Side-chain changes in a nanobody against a tRNA synthetase RNA-binding protein

The starting design is a 119-residue nanobody modelled against a tRNA synthetase RNA-binding protein from Betaproteobacteria, which it meets with its CDR loops and part of its framework.

Target sequence: MSKARLAAGADDDKVRLDKWLWAARFYKTRQLAHEALELGRVLVGGERVKGSRVAKEGDQLLIRIERLEYKVTILALATQRRPAREAQLLYSESAESVTAREHQIALQKAEHASYPHGDGRPTKKARRDISRFKDSW

Starting design: EVQLVESGGGLVQPGGSLRLSCAASGFDMNHHFLSWVRQAPGKGLEWVATILGNGDFIDYVDSVKGRFTISRDNAKKSLYLQMNSLRAEDTAVYYCAKTNYFTKRIYSRGQGTLVTVSS

A model of the two together, with the target as the first chain:
Amino acid sequence: MSKARLAAGADDDKVRLDKWLWAARFYKTRQLAHEALELGRVLVGGERVKGSRVAKEGDQLLIRIERLEYKVTILALATQRRPAREAQLLYSESAESVTAREHQIALQKAEHASYPHGDGRPTKKARRDISRFKDSW
Amino acid sequence: EVQLVESGGGLVQPGGSLRLSCAASGFDMNHHFLSWVRQAPGKGLEWVATILGNGDFIDYVDSVKGRFTISRDNAKKSLYLQMNSLRAEDTAVYYCAKTNYFTKRIYSRGQGTLVTVSS
Repeated sequence: MSKARLAAGADDDKVRLDKWLWAARFYKTRQLAHEALELGRVLVGGERVKGSRVAKEGDQLLIRIERLEYKVTILALATQRRPAREAQLLYSESAESVTAREHQIALQKAEHASYPHGDGRPTKKARRDISRFKDSW
Repeated sequence: EVQLVESGGGLVQPGGSLRLSCAASGFDMNHHFLSWVRQAPGKGLEWVATILGNGDFIDYVDSVKGRFTISRDNAKKSLYLQMNSLRAEDTAVYYCAKTNYFTKRIYSRGQGTLVTVSS
């Protein structure tokens, strides 16, 4: 993608939000992203939307994955799933959002260190930060 | 209103240098992909370079790597293209553009500035 030539007048900018969420690596599959929208785990402008919602540049999203929140603004639309380093270019995230999520991760690590029998939870192993999580896909 | 105005084009000998400027207004540069694209005589548009307005991402087409440098100054609302070691094949009208780098969409561009590289 990044080395392909640009074409003037590109007109296909209808990308469903479930596809965008998958392309940006918030969800492992488009179906999971669609289900998250239907369950209200992704809000646009603070409101629940249907899984068929079309993504727009500038959309302000609150994305809830397990106990973590991502407050992001869509910067670019994409039609294909991006490598982790490129996926982060599809959106911006406030410093406040990153800090709050890092604090929550630290609390979860402290919680798991205090309860060894709970170490079988997939969330501890699967999600330590967004860049490591995105790289596993 | 988004406005992009290119300047700095001209006639230069092969091996020479030019610096293109783009005055941008009507949007927040920090949160957009900004690109230089060019159109050689009789050809379609070719992407040349892209910078994310906050500086975190820069990419170039292979044919200009090592010779061209894209930069920005958000306080001056300006985008630049330093072109060194110019070749006849670089002859084109150069456009400053607000783009989506991933889908190849051009949202806005200026009227362009002509660069002619001729011996």

Numbering is sequential along each chain, not by an antibody scheme, and residues belong to the binder unless marked as the target's. Every structure and binding effect here is computed, not measured.

Phe33 in CDR1 rests on target Ala76, Phe57 in CDR2 on target Leu89, and Phe102 in CDR3 on both. Also in CDR3, Asn100, Arg105 and Tyr107 make polar contacts with target Leu77, Asp13 and Glu57, respectively. Framework residues Leu45 and Trp47 lie against the target's N-terminal loop. Each variant is compared with its parent, the best design so far.

1. With Asn54 to Val and Lys104 to Gly, does the nanobody hold onto the target as well as before? Prediction: Yes, and better, so this variant becomes the parent. Position 54 in CDR2 has no stable contact either way. In CDR3, Lys104's packing against target Ala4 and Leu6 gives way to a backbone hydrogen bond with target Ala7, while Tyr101 gains contact with target Met1. Glycine may let the backbones approach, but neither change can be credited alone.

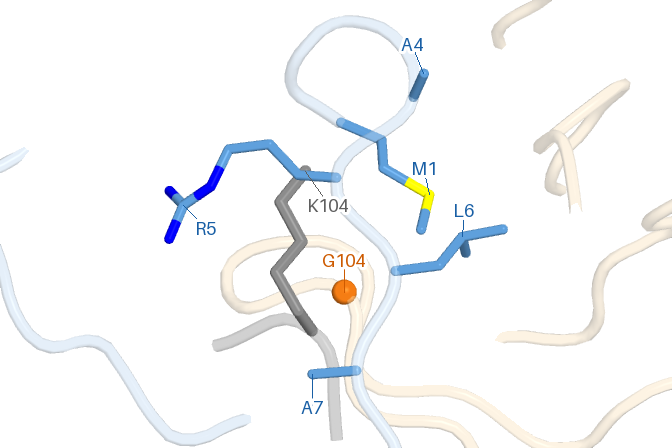
Lys104 to Gly near target Ala4, Leu6 and Ala7, with the old side chain gray, the new residue orange and target residues blue. In every panel, a dashed line is a polar contact in that particular model; the description keeps to bonds found in a majority of the models.

2. Which way does Phe33 to His shift affinity? Prediction: Sharply downward. Phe33 lies against target Ala76 and Leu89, whereas the variant finds no reliable binding position. Histidine is probably too polar for this hydrophobic patch.

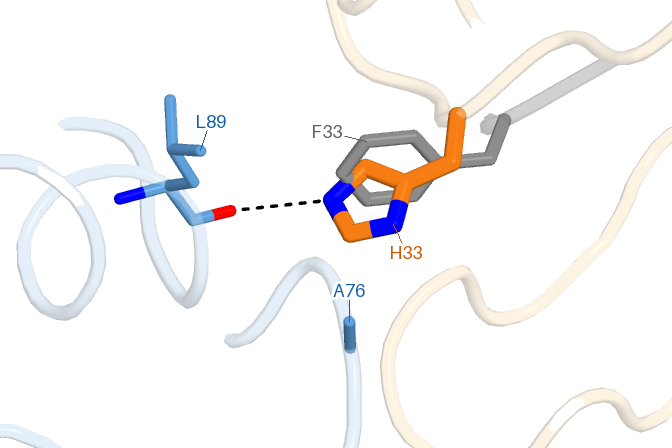
Phe33 to His beside target Ala76 and Leu89.

3. What verdict would you give Leu52 to Ile? Prediction: Neutral; binding is flat and the parent stays. Both isomers touch target Leu75 from CDR2, suggesting that either hydrophobic shape fits. Val54 gains contact with that leucine, while Ile106 loses its backbone hydrogen bond to target Ala7.

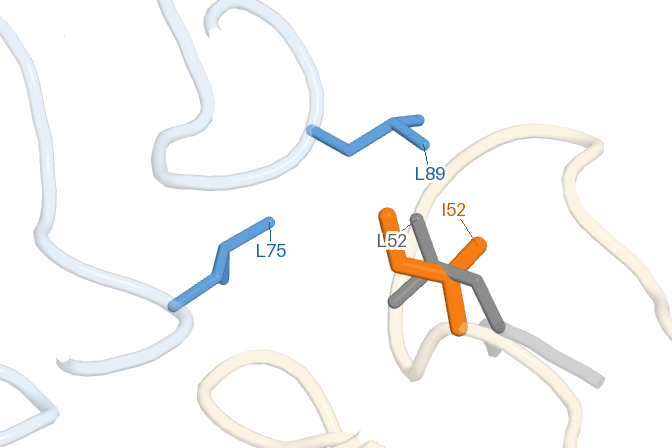
Leu52 to Ile beside target Leu75 and Leu89.

4. Does a variant with Asp59 to Ile and Phe102 to Arg keep its hold? Prediction: No, it holds far less well, with no convincing fit. In the parent, Asp59 in CDR2 hydrogen-bonds to the backbone of target Met1, and Phe102 sits among target Ala76, Arg82, Leu89 and Leu90. Arginine would bring charge into a largely hydrophobic site beside another arginine, though either change could be responsible.

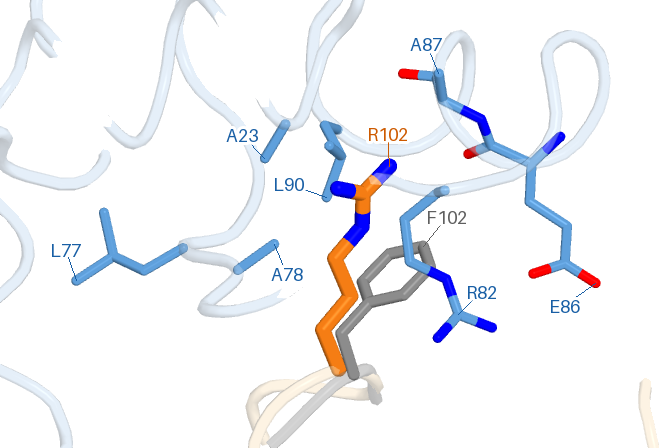
Phe102 to Arg, laid onto the parent's pose, near target Arg82, Glu86 and Leu90.

5. Where does affinity go with Leu52 to Phe and Arg105 to Asp? Prediction: Steeply down, and the variant cannot be placed with confidence. The parent's Arg105 forms a salt bridge with target Asp13 and a hydrogen bond to the backbone of target Ala10. Aspartate could repel that acidic partner, and phenylalanine could crowd target Leu75; the effects are not separated.

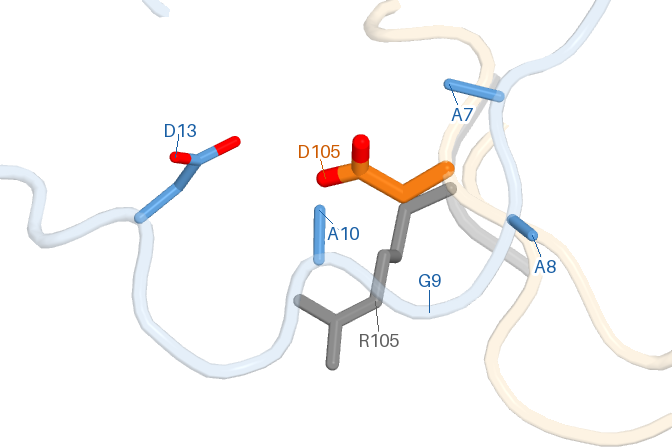
Arg105 to Asp near target Ala10 and Asp13.

6. How would you judge Tyr107 to Arg? Prediction: Neutral; binding is about level, and the change is not kept. Tyrosine touches and hydrogen-bonds to target Glu57, while arginine forms salt bridges with target Asp12, Asp13 and Glu57. Thr103 gains a hydrogen bond to target Asp12, and His31 leaves target Leu75. The new charge pairs may only repay the cost of shedding water.

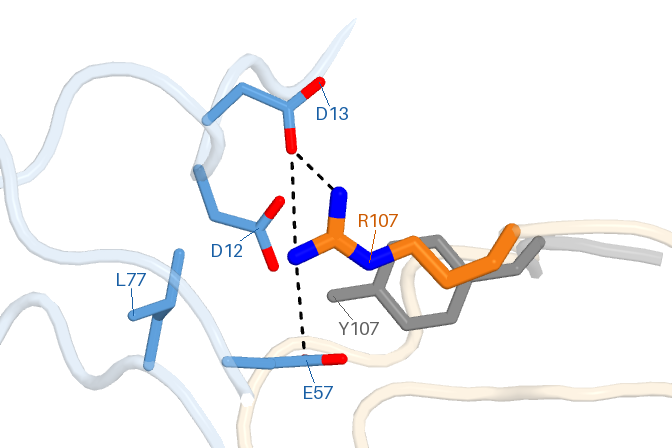
Tyr107 to Arg with target Asp12, Asp13 and Glu57.

7. Does the Leu52 to Pro variant hold on as well as its parent? Prediction: No, far less well. Contact with target Leu75 disappears, as does Gly104's hydrogen bond to target Ala7. Proline's constrained backbone may also distort CDR2.

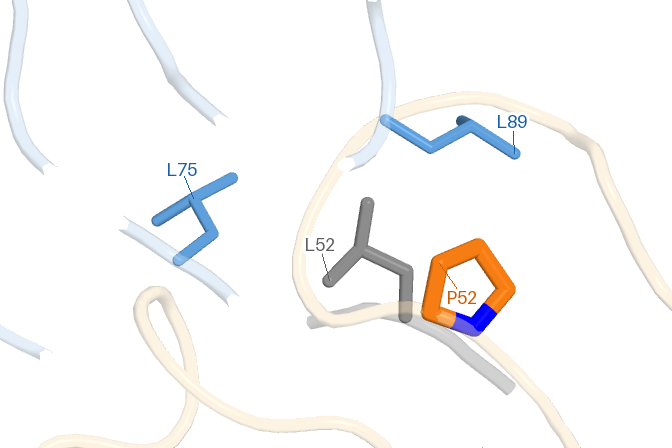
Leu52 to Pro near target Leu75 and Leu89.

8. In which direction does Phe57 to Val move affinity? Prediction: Downward, by a wide margin. Phe57 leans on target Leu89, and with valine no dependable complex emerges. Valine is hydrophobic too, but probably too short to replace the ring.

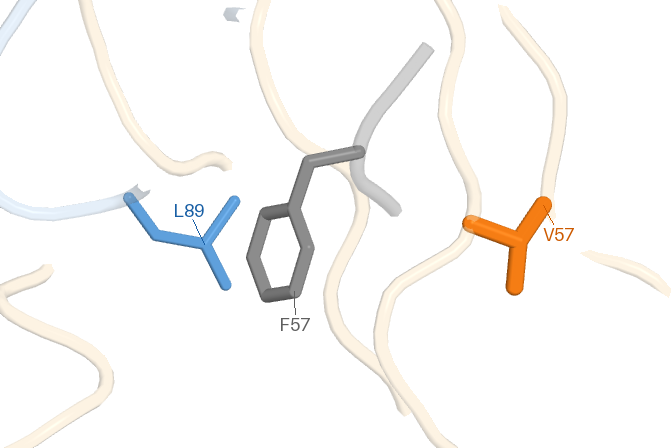
Phe57 to Val beside target Leu89.

9. What is your verdict on Leu52 to Gly? Prediction: Unfavourable; binding goes down. Position 52 no longer reaches target Leu75, and Phe33 loses target Ala76. Since isoleucine is tolerated, the site seems to need a medium-sized hydrophobic side chain.

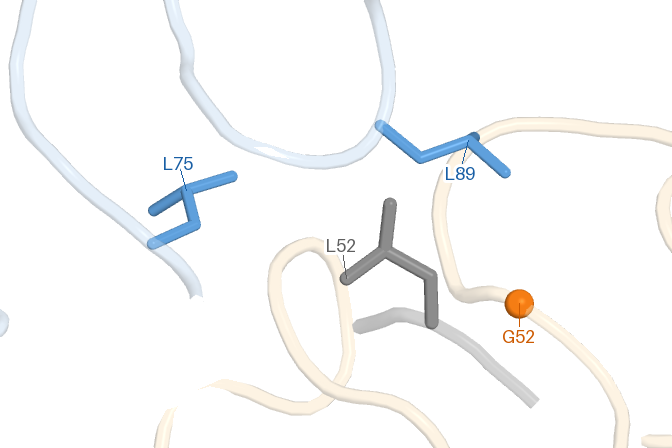
Leu52 to Gly with target Leu75 and Leu89.

10. Is the hold maintained with Phe57 to Leu and Tyr101 to Phe? Prediction: No, it is much weaker, and the binding position becomes uncertain. The changes remove the ring that meets target Leu89 and the hydroxyl of the tyrosine that meets target Met1. The valine result casts suspicion on position 57, but position 101 may contribute.

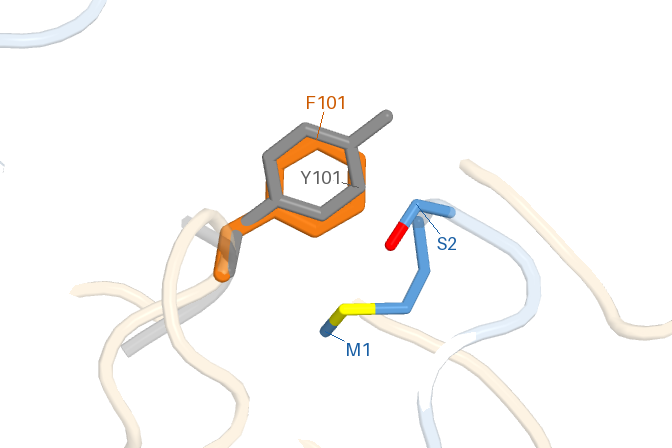
Tyr101 to Phe near target Met1 and Ser2.

11. Which way do Phe33 to Tyr and Tyr107 to Lys shift affinity? Prediction: Downward; affinity likely drops. Tyr33 keeps target Ala76 but trades packing against target Leu89 for a hydrogen bond to its backbone. Lys107 replaces the hydrogen bond to target Glu57 with a salt bridge. Tyr101 and Ile106 lose their links to target Met1 and Ala7. Because position 107 tolerates arginine, added polarity at 33 is the likelier cause, though unproven.

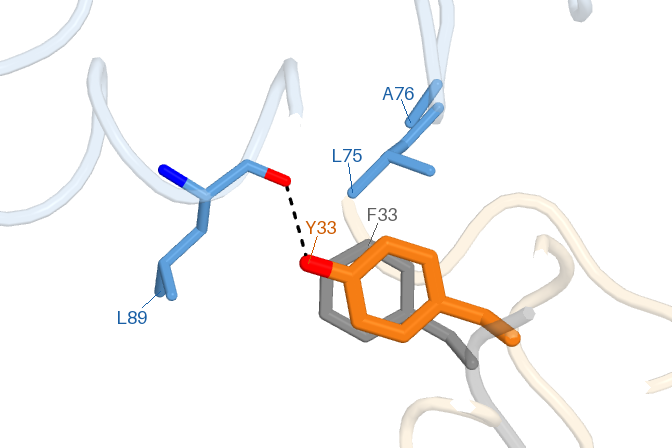
Phe33 to Tyr with target Leu75, Ala76 and Leu89.

12. How would you rate His31 to Met? Prediction: Favourable; binding goes up, and this variant becomes the parent. In CDR1, histidine touches target Leu75, while methionine also reaches target Thr73. A flexible, nonpolar chain plausibly suits this surface better. The gain comes even though Gly104 and Ile106 lose their backbone hydrogen bonds to target Ala7.

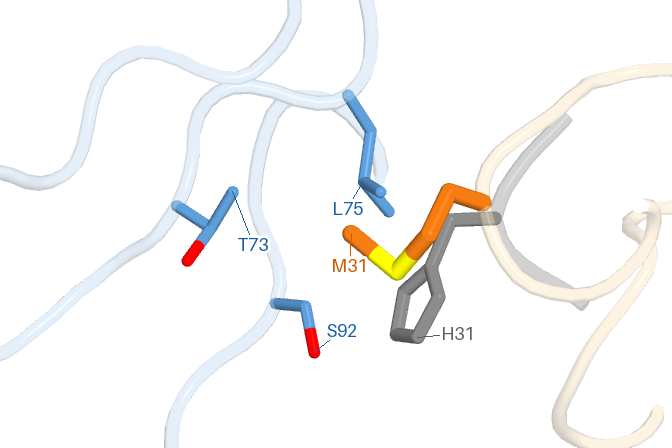
His31 to Met beside target Thr73 and Leu75.

13. With Asn100 to Phe and Gly104 to Ala, does the nanobody hold on as before? Prediction: No, far less well, without a settled binding position. Phenylalanine cannot reproduce Asn100's hydrogen bond to the backbone of target Leu77. Gly104 only grazes target Met1, Arg5 and Leu6, but alanine might restrict the loop's shape. Either change could account for the loss.

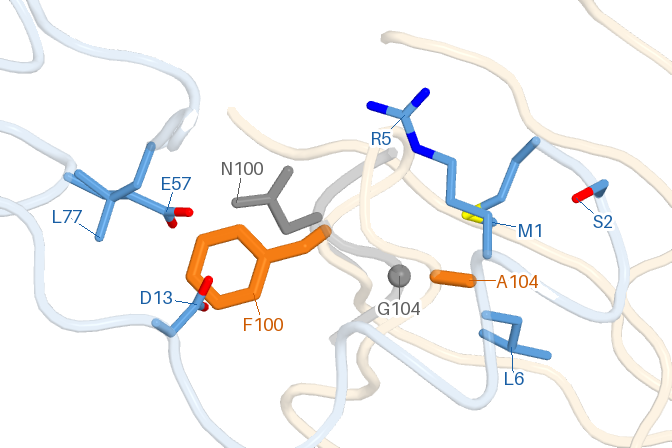
Asn100 to Phe and Gly104 to Ala, laid onto the parent's pose, near target Met1, Arg5, Leu6 and Leu77.

14. Where does Gly55 to Lys take affinity? Prediction: Upward; affinity likely rises, and the change carries forward. Glycine makes no lasting contact from CDR2. Lysine lies along target Leu75 and Leu89 and hydrogen-bonds to the backbone of target Gln88 and Tyr91, so it appears to fill unused space. Val54 gains target Leu75 and Gly104 regains target Ala7, while Met31 loses target Thr73.

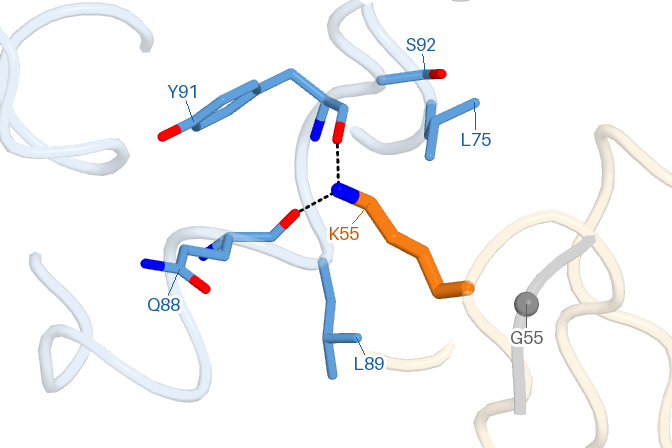
Gly55 to Lys among target Leu75, Gln88, Leu89 and Tyr91.

15. What verdict suits Asp59 to Tyr with Asn100 to Met? Prediction: Strongly unfavourable; binding falls a long way. Position 59 loses target Met1, and Met100 touches target Leu77 without asparagine's hydrogen bond. The nanobody shifts, taking Met31 off target Leu75, and Val37 and Trp47 off target Leu6. The missing bond may matter, but neither change is tested alone.

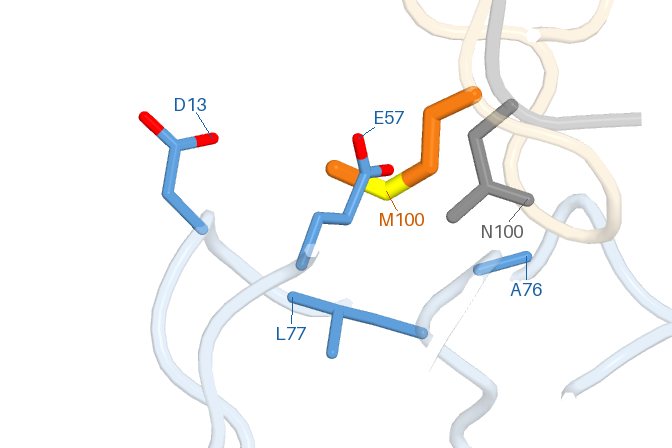
Asn100 to Met near target Ala76 and Leu77.

16. Does the Lys55 to Leu variant keep its hold? Prediction: Yes, about as well, and the parent stays. Leucine still covers target Leu75 and Leu89 but lacks lysine's hydrogen bonds, suggesting that packing matters most here. Other contacts may also balance out: Trp47 and Thr99 gain the target's N-terminus, while Met31 and Gly104 lose their links to target Leu75 and Ala7.

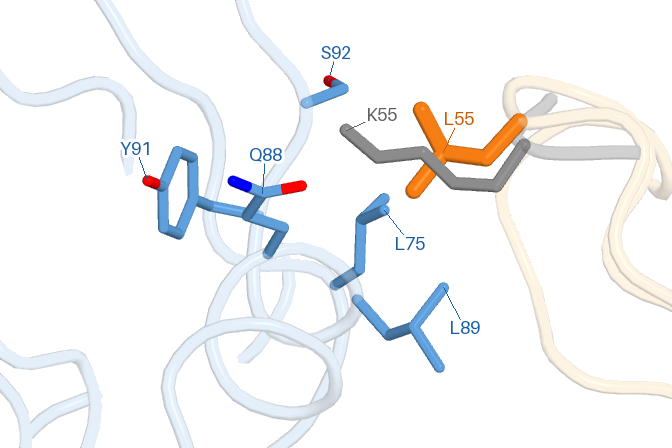
Lys55 to Leu among target Leu75, Gln88, Leu89 and Tyr91.

17. In which direction does Met31 to Phe shift affinity? Prediction: Neither; affinity is likely unchanged, and methionine stays. Both side chains rest on target Leu75, although Val54 loses that contact in the variant. Nonpolar character seems to count for more than exact shape.

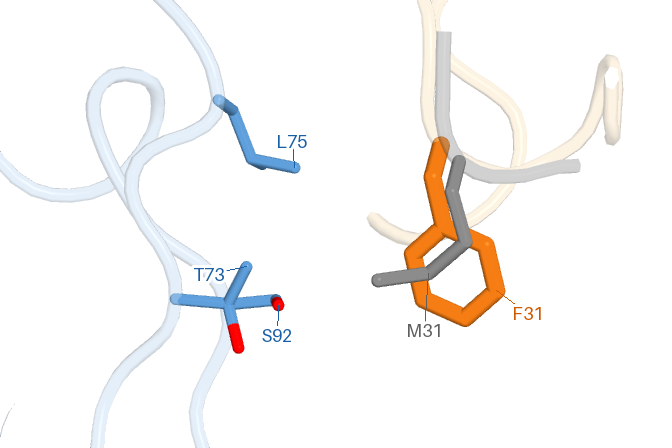
Met31 to Phe near target Thr73, Leu75 and Ser92.

The best design overall is variant 14, which combines His31 to Met, Asn54 to Val, Gly55 to Lys and Lys104 to Gly. Its interface is modelled with confidence, and it is predicted to bind far better than the start.

Final design: EVQLVESGGGLVQPGGSLRLSCAASGFDMNMHFLSWVRQAPGKGLEWVATILGVKDFIDYVDSVKGRFTISRDNAKKSLYLQMNSLRAEDTAVYYCAKTNYFTGRIYSRGQGTLVTVSS

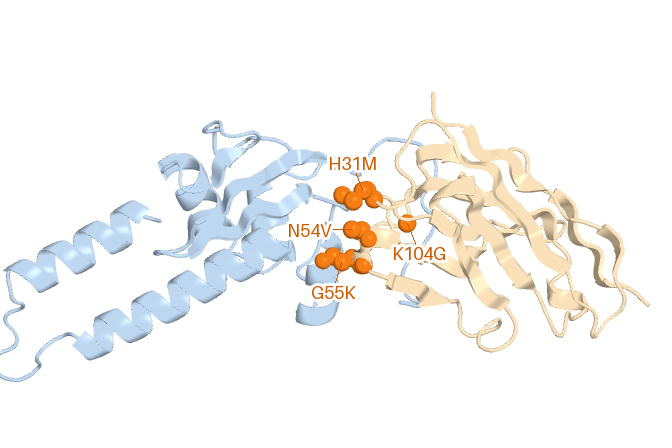
The final complex, with the target pale blue, the binder pale orange and side chains that differ from the start as orange spheres.

Against this target, the predictions favour hydrophobic cover over target Leu75, Ala76 and Leu89. That means phenylalanine at binder positions 33 and 57, leucine or isoleucine at 52, methionine or phenylalanine at 31, and the hydrocarbon reach of lysine or leucine at 55. Tyrosine or arginine at 107 suits target Glu57. Paired changes lend less certain support to Phe102 in the hydrophobic patch, Asn100 at the backbone of target Leu77, and Asp59, Gly104 and Arg105 along the target's N-terminal loop. The predictions argue against histidine at 33, a short side chain at 57, and proline or glycine at 52, and extra salt bridges at 107 bring no clear gain.